# Fitting a minibinder to a restriction endonuclease domain

The binder covers an exposed strand of the target, the helices beside it and several nearby loops. The target is a putative restriction endonuclease domain-containing protein from Cyanophyceae, possibly a single domain of it. The 76-residue minibinder pairs its third strand with that exposed strand and rests a helix alongside.

Target: MIQALPKVTTFDEFVEFLPENSGVRYELHNGNIVEMAQPVGDHEESKGFLTVKLSRLIDRLDLPYLIPNQVIVRPEGKDSGYFPDILVVNRANLPNEPRWKKESVLSQGASIPLAIEIVSTNWRDDYHLKFADYEEMGVCEGIQRV

Starting binder: MLELKEGKGNSISIPLPPTKPKDPDPPFAFKVIVFYDKKDKDYSEKTIKLVKALLVEVLGVKEEEFEKLKKIILGQ

Backbone model:
């Protein structure tokens, strides 16, 4: 199978791309499909440790939060789509997310109280754009960044 | 030690938990992105509760250092 990727991929094209290419993990970075490397065991151990602890805290604190696995985070109006290592989702805001029910896509900071990326200190360029997008998403109508 | 970075948002670099191997490889860091709404006190308070419990109870961050982060989140 020969795959011809466009130079710039829209977010909608990316969503259509994912089911046909399920053997590898991908993100969309400013119109560019990026193949995600298989994480090493230390990364996965850290992710698993934090996930267990967060789950227990959410339950103990009686928070209306979830930790789903395969949710696409799309900065509003951009051709970017990310899968954070750990994503905490606010169930109370899901009715306000127009692409949630059918596509598992979230775009609003009010839907995502907490996201965690587990990164090596050697990773710089790809994460700069990604983190800038996350920070911009934290600005909702009437929200101020600290 | 909690490292707060000034910039466009609320990101926190947290050292990885102790691992069995003491490898010279570069350490992993957690980038924690906290979303909040100062005008929605209920959402902000719930988010702060979770972040405090994670940082202080699980990751061993001193309460004094968490209070610095809380001030930034709340704009104090």
């Amino acid at each position: 199978m020969i795959q011809a990727l466009p130079k710039v991929t829209t977010f909608d094209e990316f969503v259509e791309f994912l089911p046909e290419n399920s053997g590898v993990r991908y993100e969309l970075h400013n119109g560019n499909i990026v193949e995600m490397a298989q994480p090493v065991g230390d990364h996965e151990e850290s992710k698993g440790f934090l996930t267990v602890k967060l789950s227990r805290l959410i339950d103990r604190l009686d928070l209306p939060y979830l930790i789903p696995n395969q949710v696409i985070v799309r900065p509003e109006g951009k051709d970017s789509g990310y899968f954070p290592d750990i994503l905490v989702v606010n169930r109370a805001n899901l009715p306000n997310e127009p692409r949630w029910k059918k596509e598992s896509v979230l775009s609003q900071g009010a839907s995502i109280p907490l996201a965690i990326e587990i990164v090596s200190t050697n990773w710089r360029d790809d994460y700069h754009l990604k983190f800038a997008d996350y920070e911009e998403m934290g600005v909702c109508e009437g929200i101020q960044r600290v | 030690m909690l490292e707060l970075k000034e910039g466009k948002g609320n990101s926190i670099s947290i050292p990885l938990p102790p691992t069995k191997p003491k490898d010279p490889d570069p350490p992993f860091a957690f980038k924690v992105i906290v979303f909040y709404d100062k005008k929605d006190k209920d959402y902000s308070e719930k988010t702060i509760k979770l972040v405090k419990a994670l940082l202080v109870e699980v990751l061993g961050v001193k309460e004094e250092e968490f209070e610095k982060l809380k001030k930034i989140i709340l704009g104090q």

All structures and binding outcomes here are computed predictions, not measurements. Each step changes binder residues in the best design so far, and only improvements are carried forward.

## The paired strand and its surroundings

Problem: How does F28Y+K49R affect the predicted favourability of binding?

Solution: It is essentially unaffected. On the binder strand, Y28 keeps most of phenylalanine's packing, including target H43 and I118, but loses target V40. On the helix, R49 hydrogen-bonds to the backbone of target L61, without net benefit.

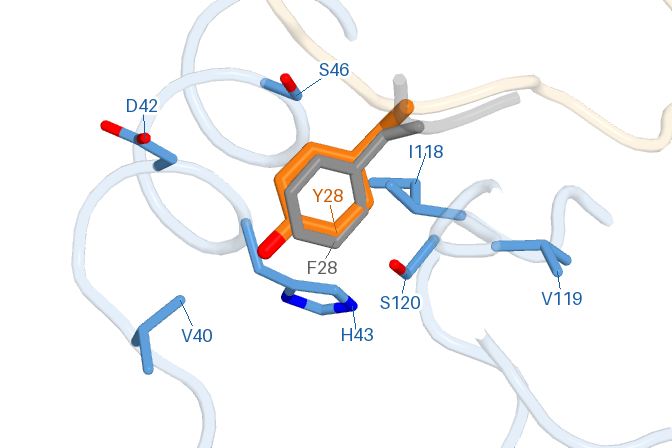
F28Y near target V40, H43 and I118, with the old side chain gray, the new one orange and target residues blue. Only one of the repeated predictions is pictured each time, with dashes for its possible hydrogen bonds; only those that persist from model to model count as bonds in the text.

Problem: Is predicted binding better after I33F+F35Y, or not?

Solution: Not better; about the same. Both strand residues retain their backbone pairing. The larger F33 also reaches target A115, E117 and E135, while Y35 hydrogen-bonds to the backbone of target Y134. Extra contacts need not mean a better design.

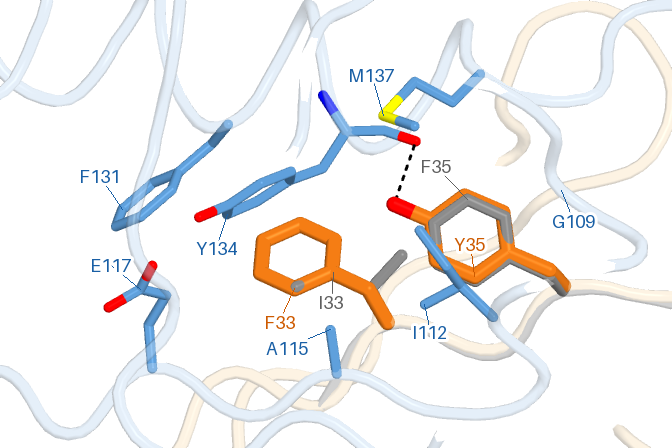
I33F+F35Y with target A115, E117, F131 and Y134.

Problem: Assume K8Q+K38Y is introduced. Is binding predicted to drop?

Solution: No, it is predicted to stay level. Both positions lie in loops. Q8 only grazes target E135, as lysine does, while Y38 finds new packing against target G142 and I143.

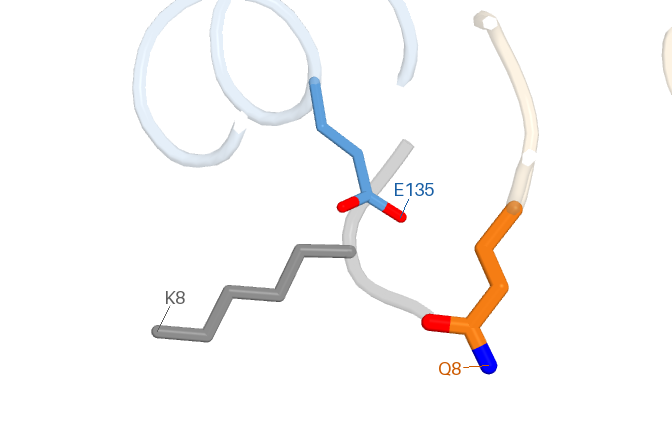
K8Q near target E135, with the old binder overlaid on the new pose.

Problem: What does F35H+Y36F do to modelled binding?

Solution: It stays about level. H35 gives up some of phenylalanine's packing but hydrogen-bonds to the backbone of target I112 and Y134, which may compensate. Binder loop position 36 makes no lasting contact either way.

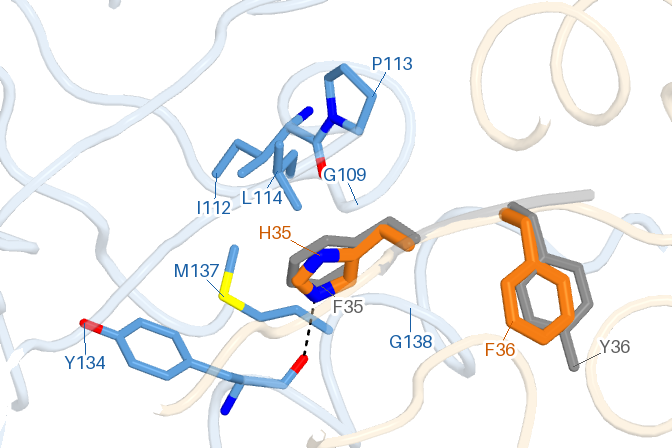
F35H+Y36F with target G109, I112, P113 and Y134.

Problem: Does P27N+F35Y improve predicted binding, or not?

Solution: It makes little difference. Loop residue N27 loses proline's backbone hydrogen bond with target T121. Y35 preserves the ring's packing and again bonds to the backbone of target Y134.

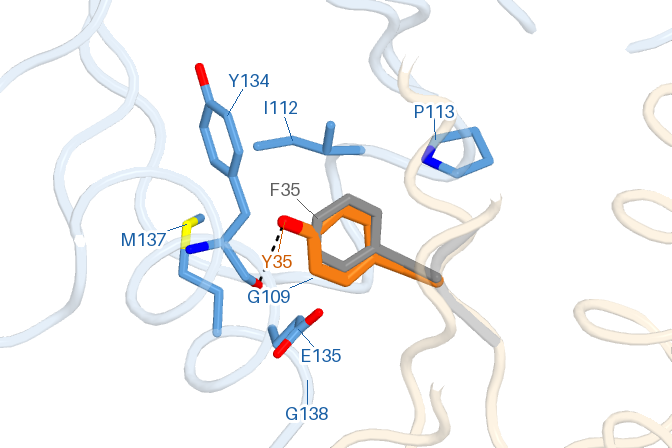
F35Y among target I112, P113, Y134 and M137.

## The helix, loops and strand

Problem: Suppose the binder carries K8Q+K46F. Is binding expected to fall?

Solution: Yes, it is predicted to fall. Q8 stays peripheral, and helix residue F46 lies against target L63 and P64, as lysine does. Binder T47 loses its hydrogen bond to target Y65, but that also happens in neutral steps, so the contacts offer no clear explanation. Since K8Q is tolerated alongside K38Y, K46F is the likelier cause.

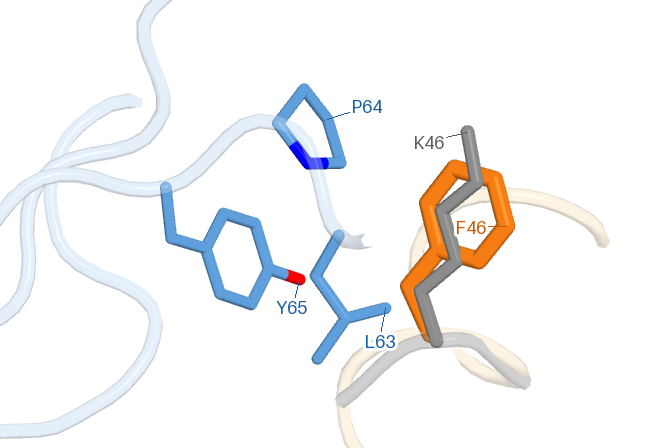
K46F beside target L63, P64 and Y65.

Problem: How is computed affinity affected by G9H+P26T?

Solution: It hardly moves. In the binder's loops, H9 rests on target V139, whereas glycine only skims target E135. T26 trades faint contact around target T121 for faint contact with target D42.

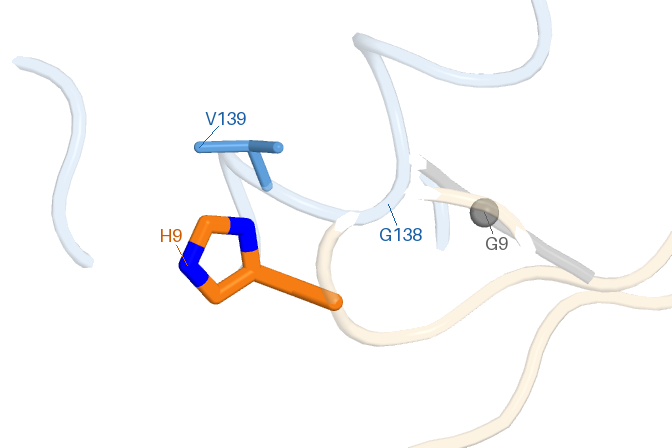
G9H near target G138 and V139, with the old binder overlaid.

Problem: Is modelled binding stronger with A29H+V51L, or not?

Solution: No, it is much the same. H29 keeps the strand's backbone bond with target V119 and adds contact with target T121. Helix position 51 only brushes target L114 with either side chain.

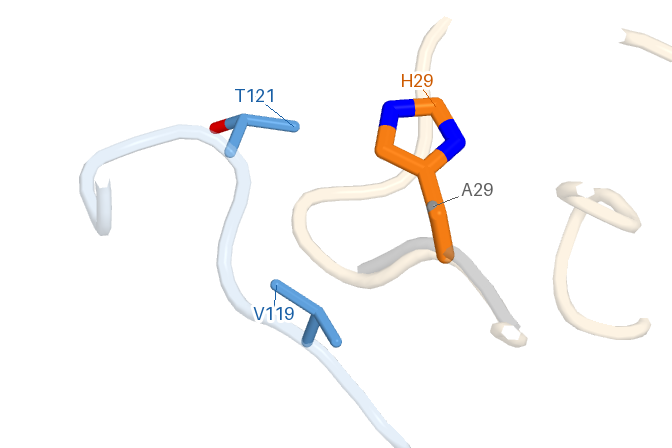
A29H with target V119 and T121.

Problem: Assume Y36I+L54W is introduced. Is binding predicted to weaken?

Solution: Yes, it is predicted to weaken. Binder position 36 still has no stable partner. On the binder helix, leucine touches target L54, while tryptophan also reaches target L50, L57 and I116. Meanwhile binder F35 loses target Y134. The bulky ring may crowd this hydrophobic surface, though neither change is tested alone.

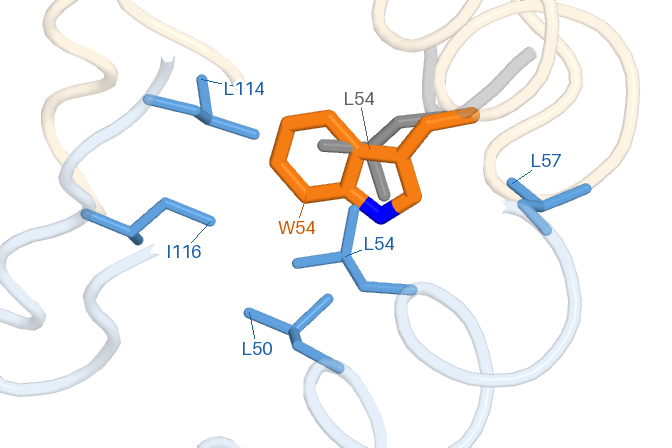
Binder L54W among target L50, L54, L57 and I116.

Problem: How does the predicted favourability of binding respond to I33M+F35E?

Solution: It goes down. The binder shifts, although both residues keep their backbone pairing. M33 leaves target F131 and Y134 for the target strand, and E35 loses target I112, Y134, M137 and G138. Lost packing on the aromatic rings, a charge in a largely nonpolar pocket, or both could be responsible.

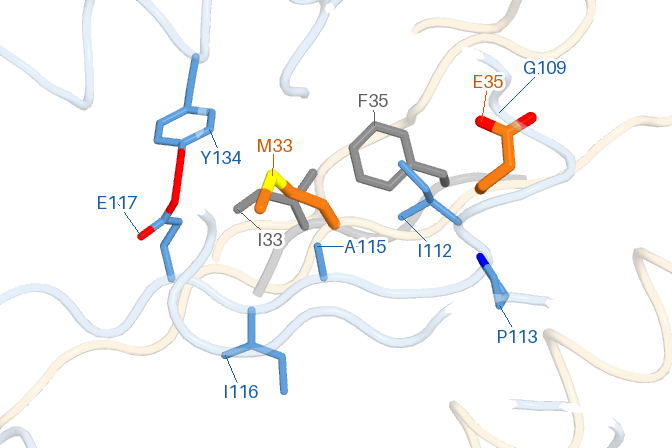
I33M+F35E with target P113, A115, I116, E117 and Y134.

## The rim and the ends of the paired strand

Problem: Is predicted binding better after G9L+T47V, or not?

Solution: Better, yes. Unlike glycine, loop residue L9 nestles against target E136 and G138 and forms a backbone hydrogen bond with target V139. Binder K5 gains a salt bridge to target E135. On the helix, V47 lacks the hydroxyl that bonds to target Y65. Anchoring the loop plausibly helps, but the changes are not separated. This becomes the best design so far.

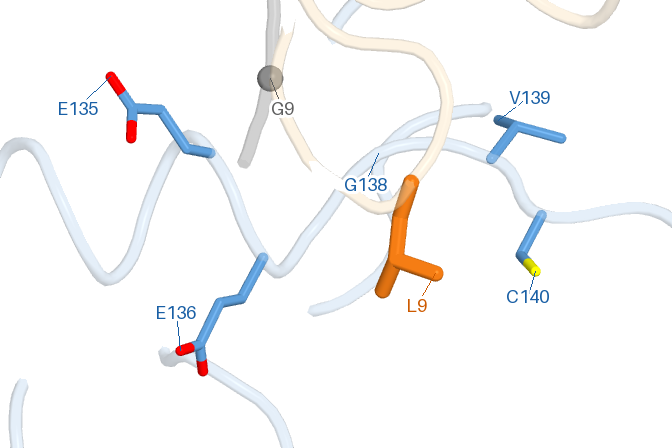
G9L near target E136, G138 and V139, with the old binder overlaid.

Problem: Suppose Y36F+K39R is added. Is binding expected to drop?

Solution: No, it is expected to hold steady. These loop positions have marginal contact at most, before and after. Binder K5 loses its salt bridge to target E135 with no evident penalty.

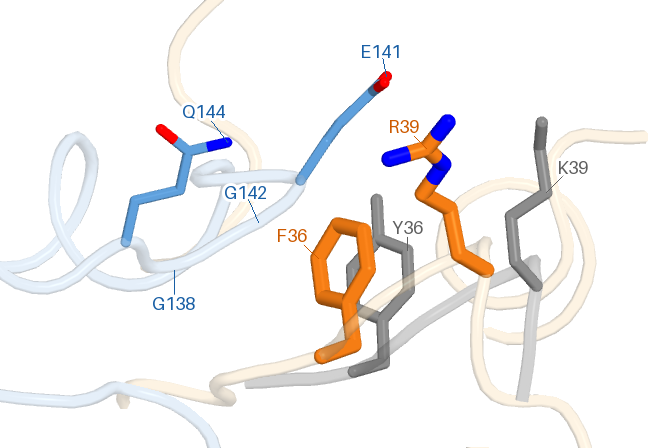
Y36F+K39R near target G138 and E141.

Problem: What happens to computed affinity with F35N+K39Y?

Solution: It is largely unaffected. The smaller N35 loses packing against target Y134 and M137 but hydrogen-bonds to the backbone of target I112, much as histidine does. Y39 loses lysine's slight contact with target E141.

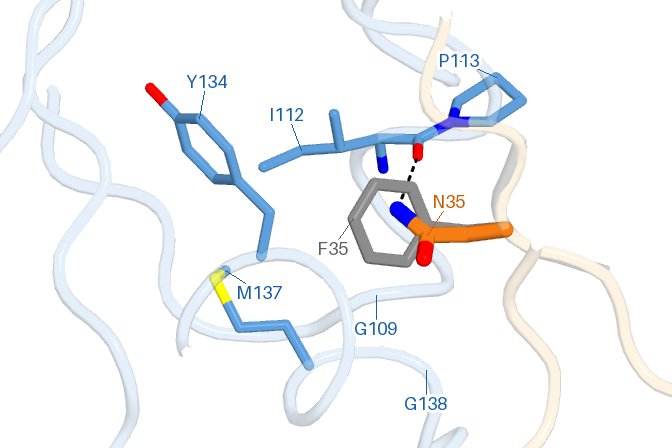
F35N with target G109, I112, P113 and Y134.

Problem: Does F35N+K49S strengthen predicted binding, or not?

Solution: No, it stays about the same. The binder shifts, yet N35 again exchanges ring packing for a bond to the backbone of target I112. S49, like lysine, only grazes target L61. An uncharged polar group seems acceptable at binder position 35.

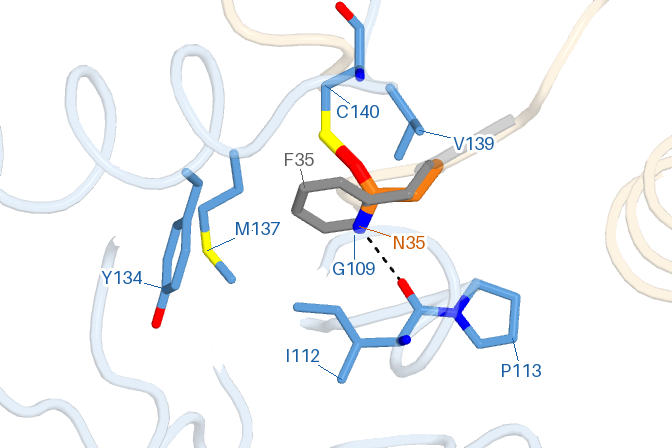
F35N with target I112, P113 and V139.

Problem: Assume S11T+P15E is introduced. Is binding predicted to drop?

Solution: No, it is predicted to rise. On the binder's second strand, T11 leans on target E135 in place of serine's hydrogen bond to that residue's backbone. E15 forms a salt bridge with target R124, where proline has no regular partner, and binder K38 pairs with target E141. Matching charges may explain the gain, though neither change is isolated. Both join G9L+T47V in the best design so far.

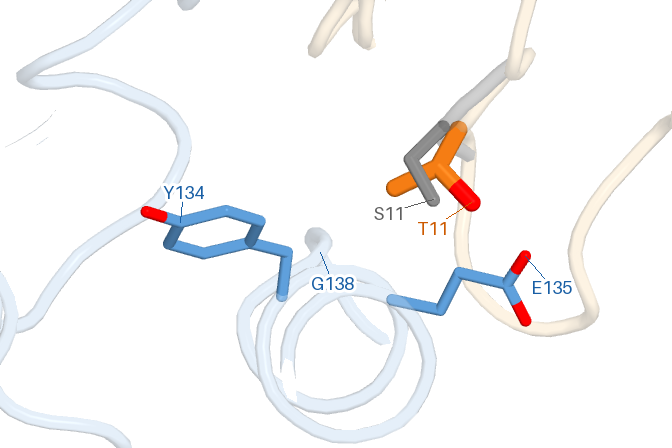
S11T beside target Y134, E135 and G138.

Problem: How does F28Q+D37I affect the predicted favourability of binding?

Solution: It goes down. F28 spans target V40, D42, H43 and I118 through S120, whereas Q28 merely brushes target D42. Binder loop position 37 moves from target V139 to G109 and G138. The binder shifts, and its L9 loses the backbone bond with target V139. Removing an aromatic anchor is a likely cause, though D37I may contribute.

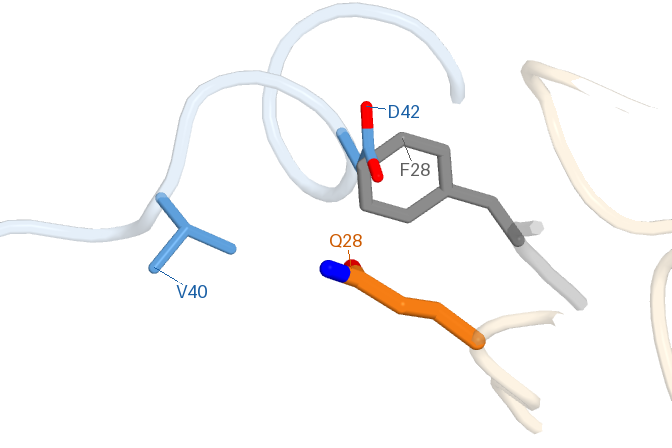
F28Q near target V40 and D42, with the old binder overlaid.

## The whole interface

The best design overall carries G9L+S11T+P15E+T47V. Its interface is modelled with confidence, and it is predicted to bind better than the starting binder.

Final binder: MLELKEGKLNTISIELPPTKPKDPDPPFAFKVIVFYDKKDKDYSEKVIKLVKALLVEVLGVKEEEFEKLKKIILGQ

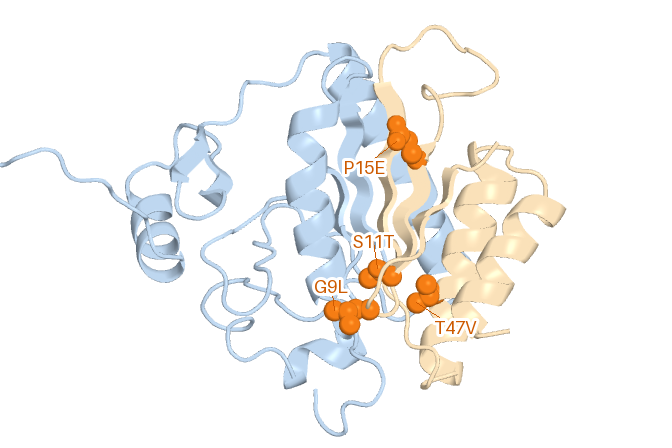
The final complex, with the target pale blue, the binder pale orange and the changed side chains as orange spheres.

The predictions favor a binder strand whose positions 29, 31, 33 and 35 pair with the target backbone from V119 to P113. They favor an aromatic ring at binder position 28, and isoleucine or phenylalanine at 33 against target F131 and Y134. Binder position 35 accepts an aromatic ring or an uncharged hydrogen bonder such as asparagine.

On the binder helix, L50, A53, L54 and V58 cover the target's hydrophobic helix face, with K46 and E57 at its edge. At the rim, the favored combination has leucine at binder position 9 near target V139, threonine at 11 and glutamate at 15 facing target R124, together with valine at helix position 47.

The predictions argue against glutamine at binder position 28, phenylalanine at 46, tryptophan at 54, and methionine at 33 combined with glutamate at 35. Each warning comes from a paired change, so blame on any single residue remains an inference.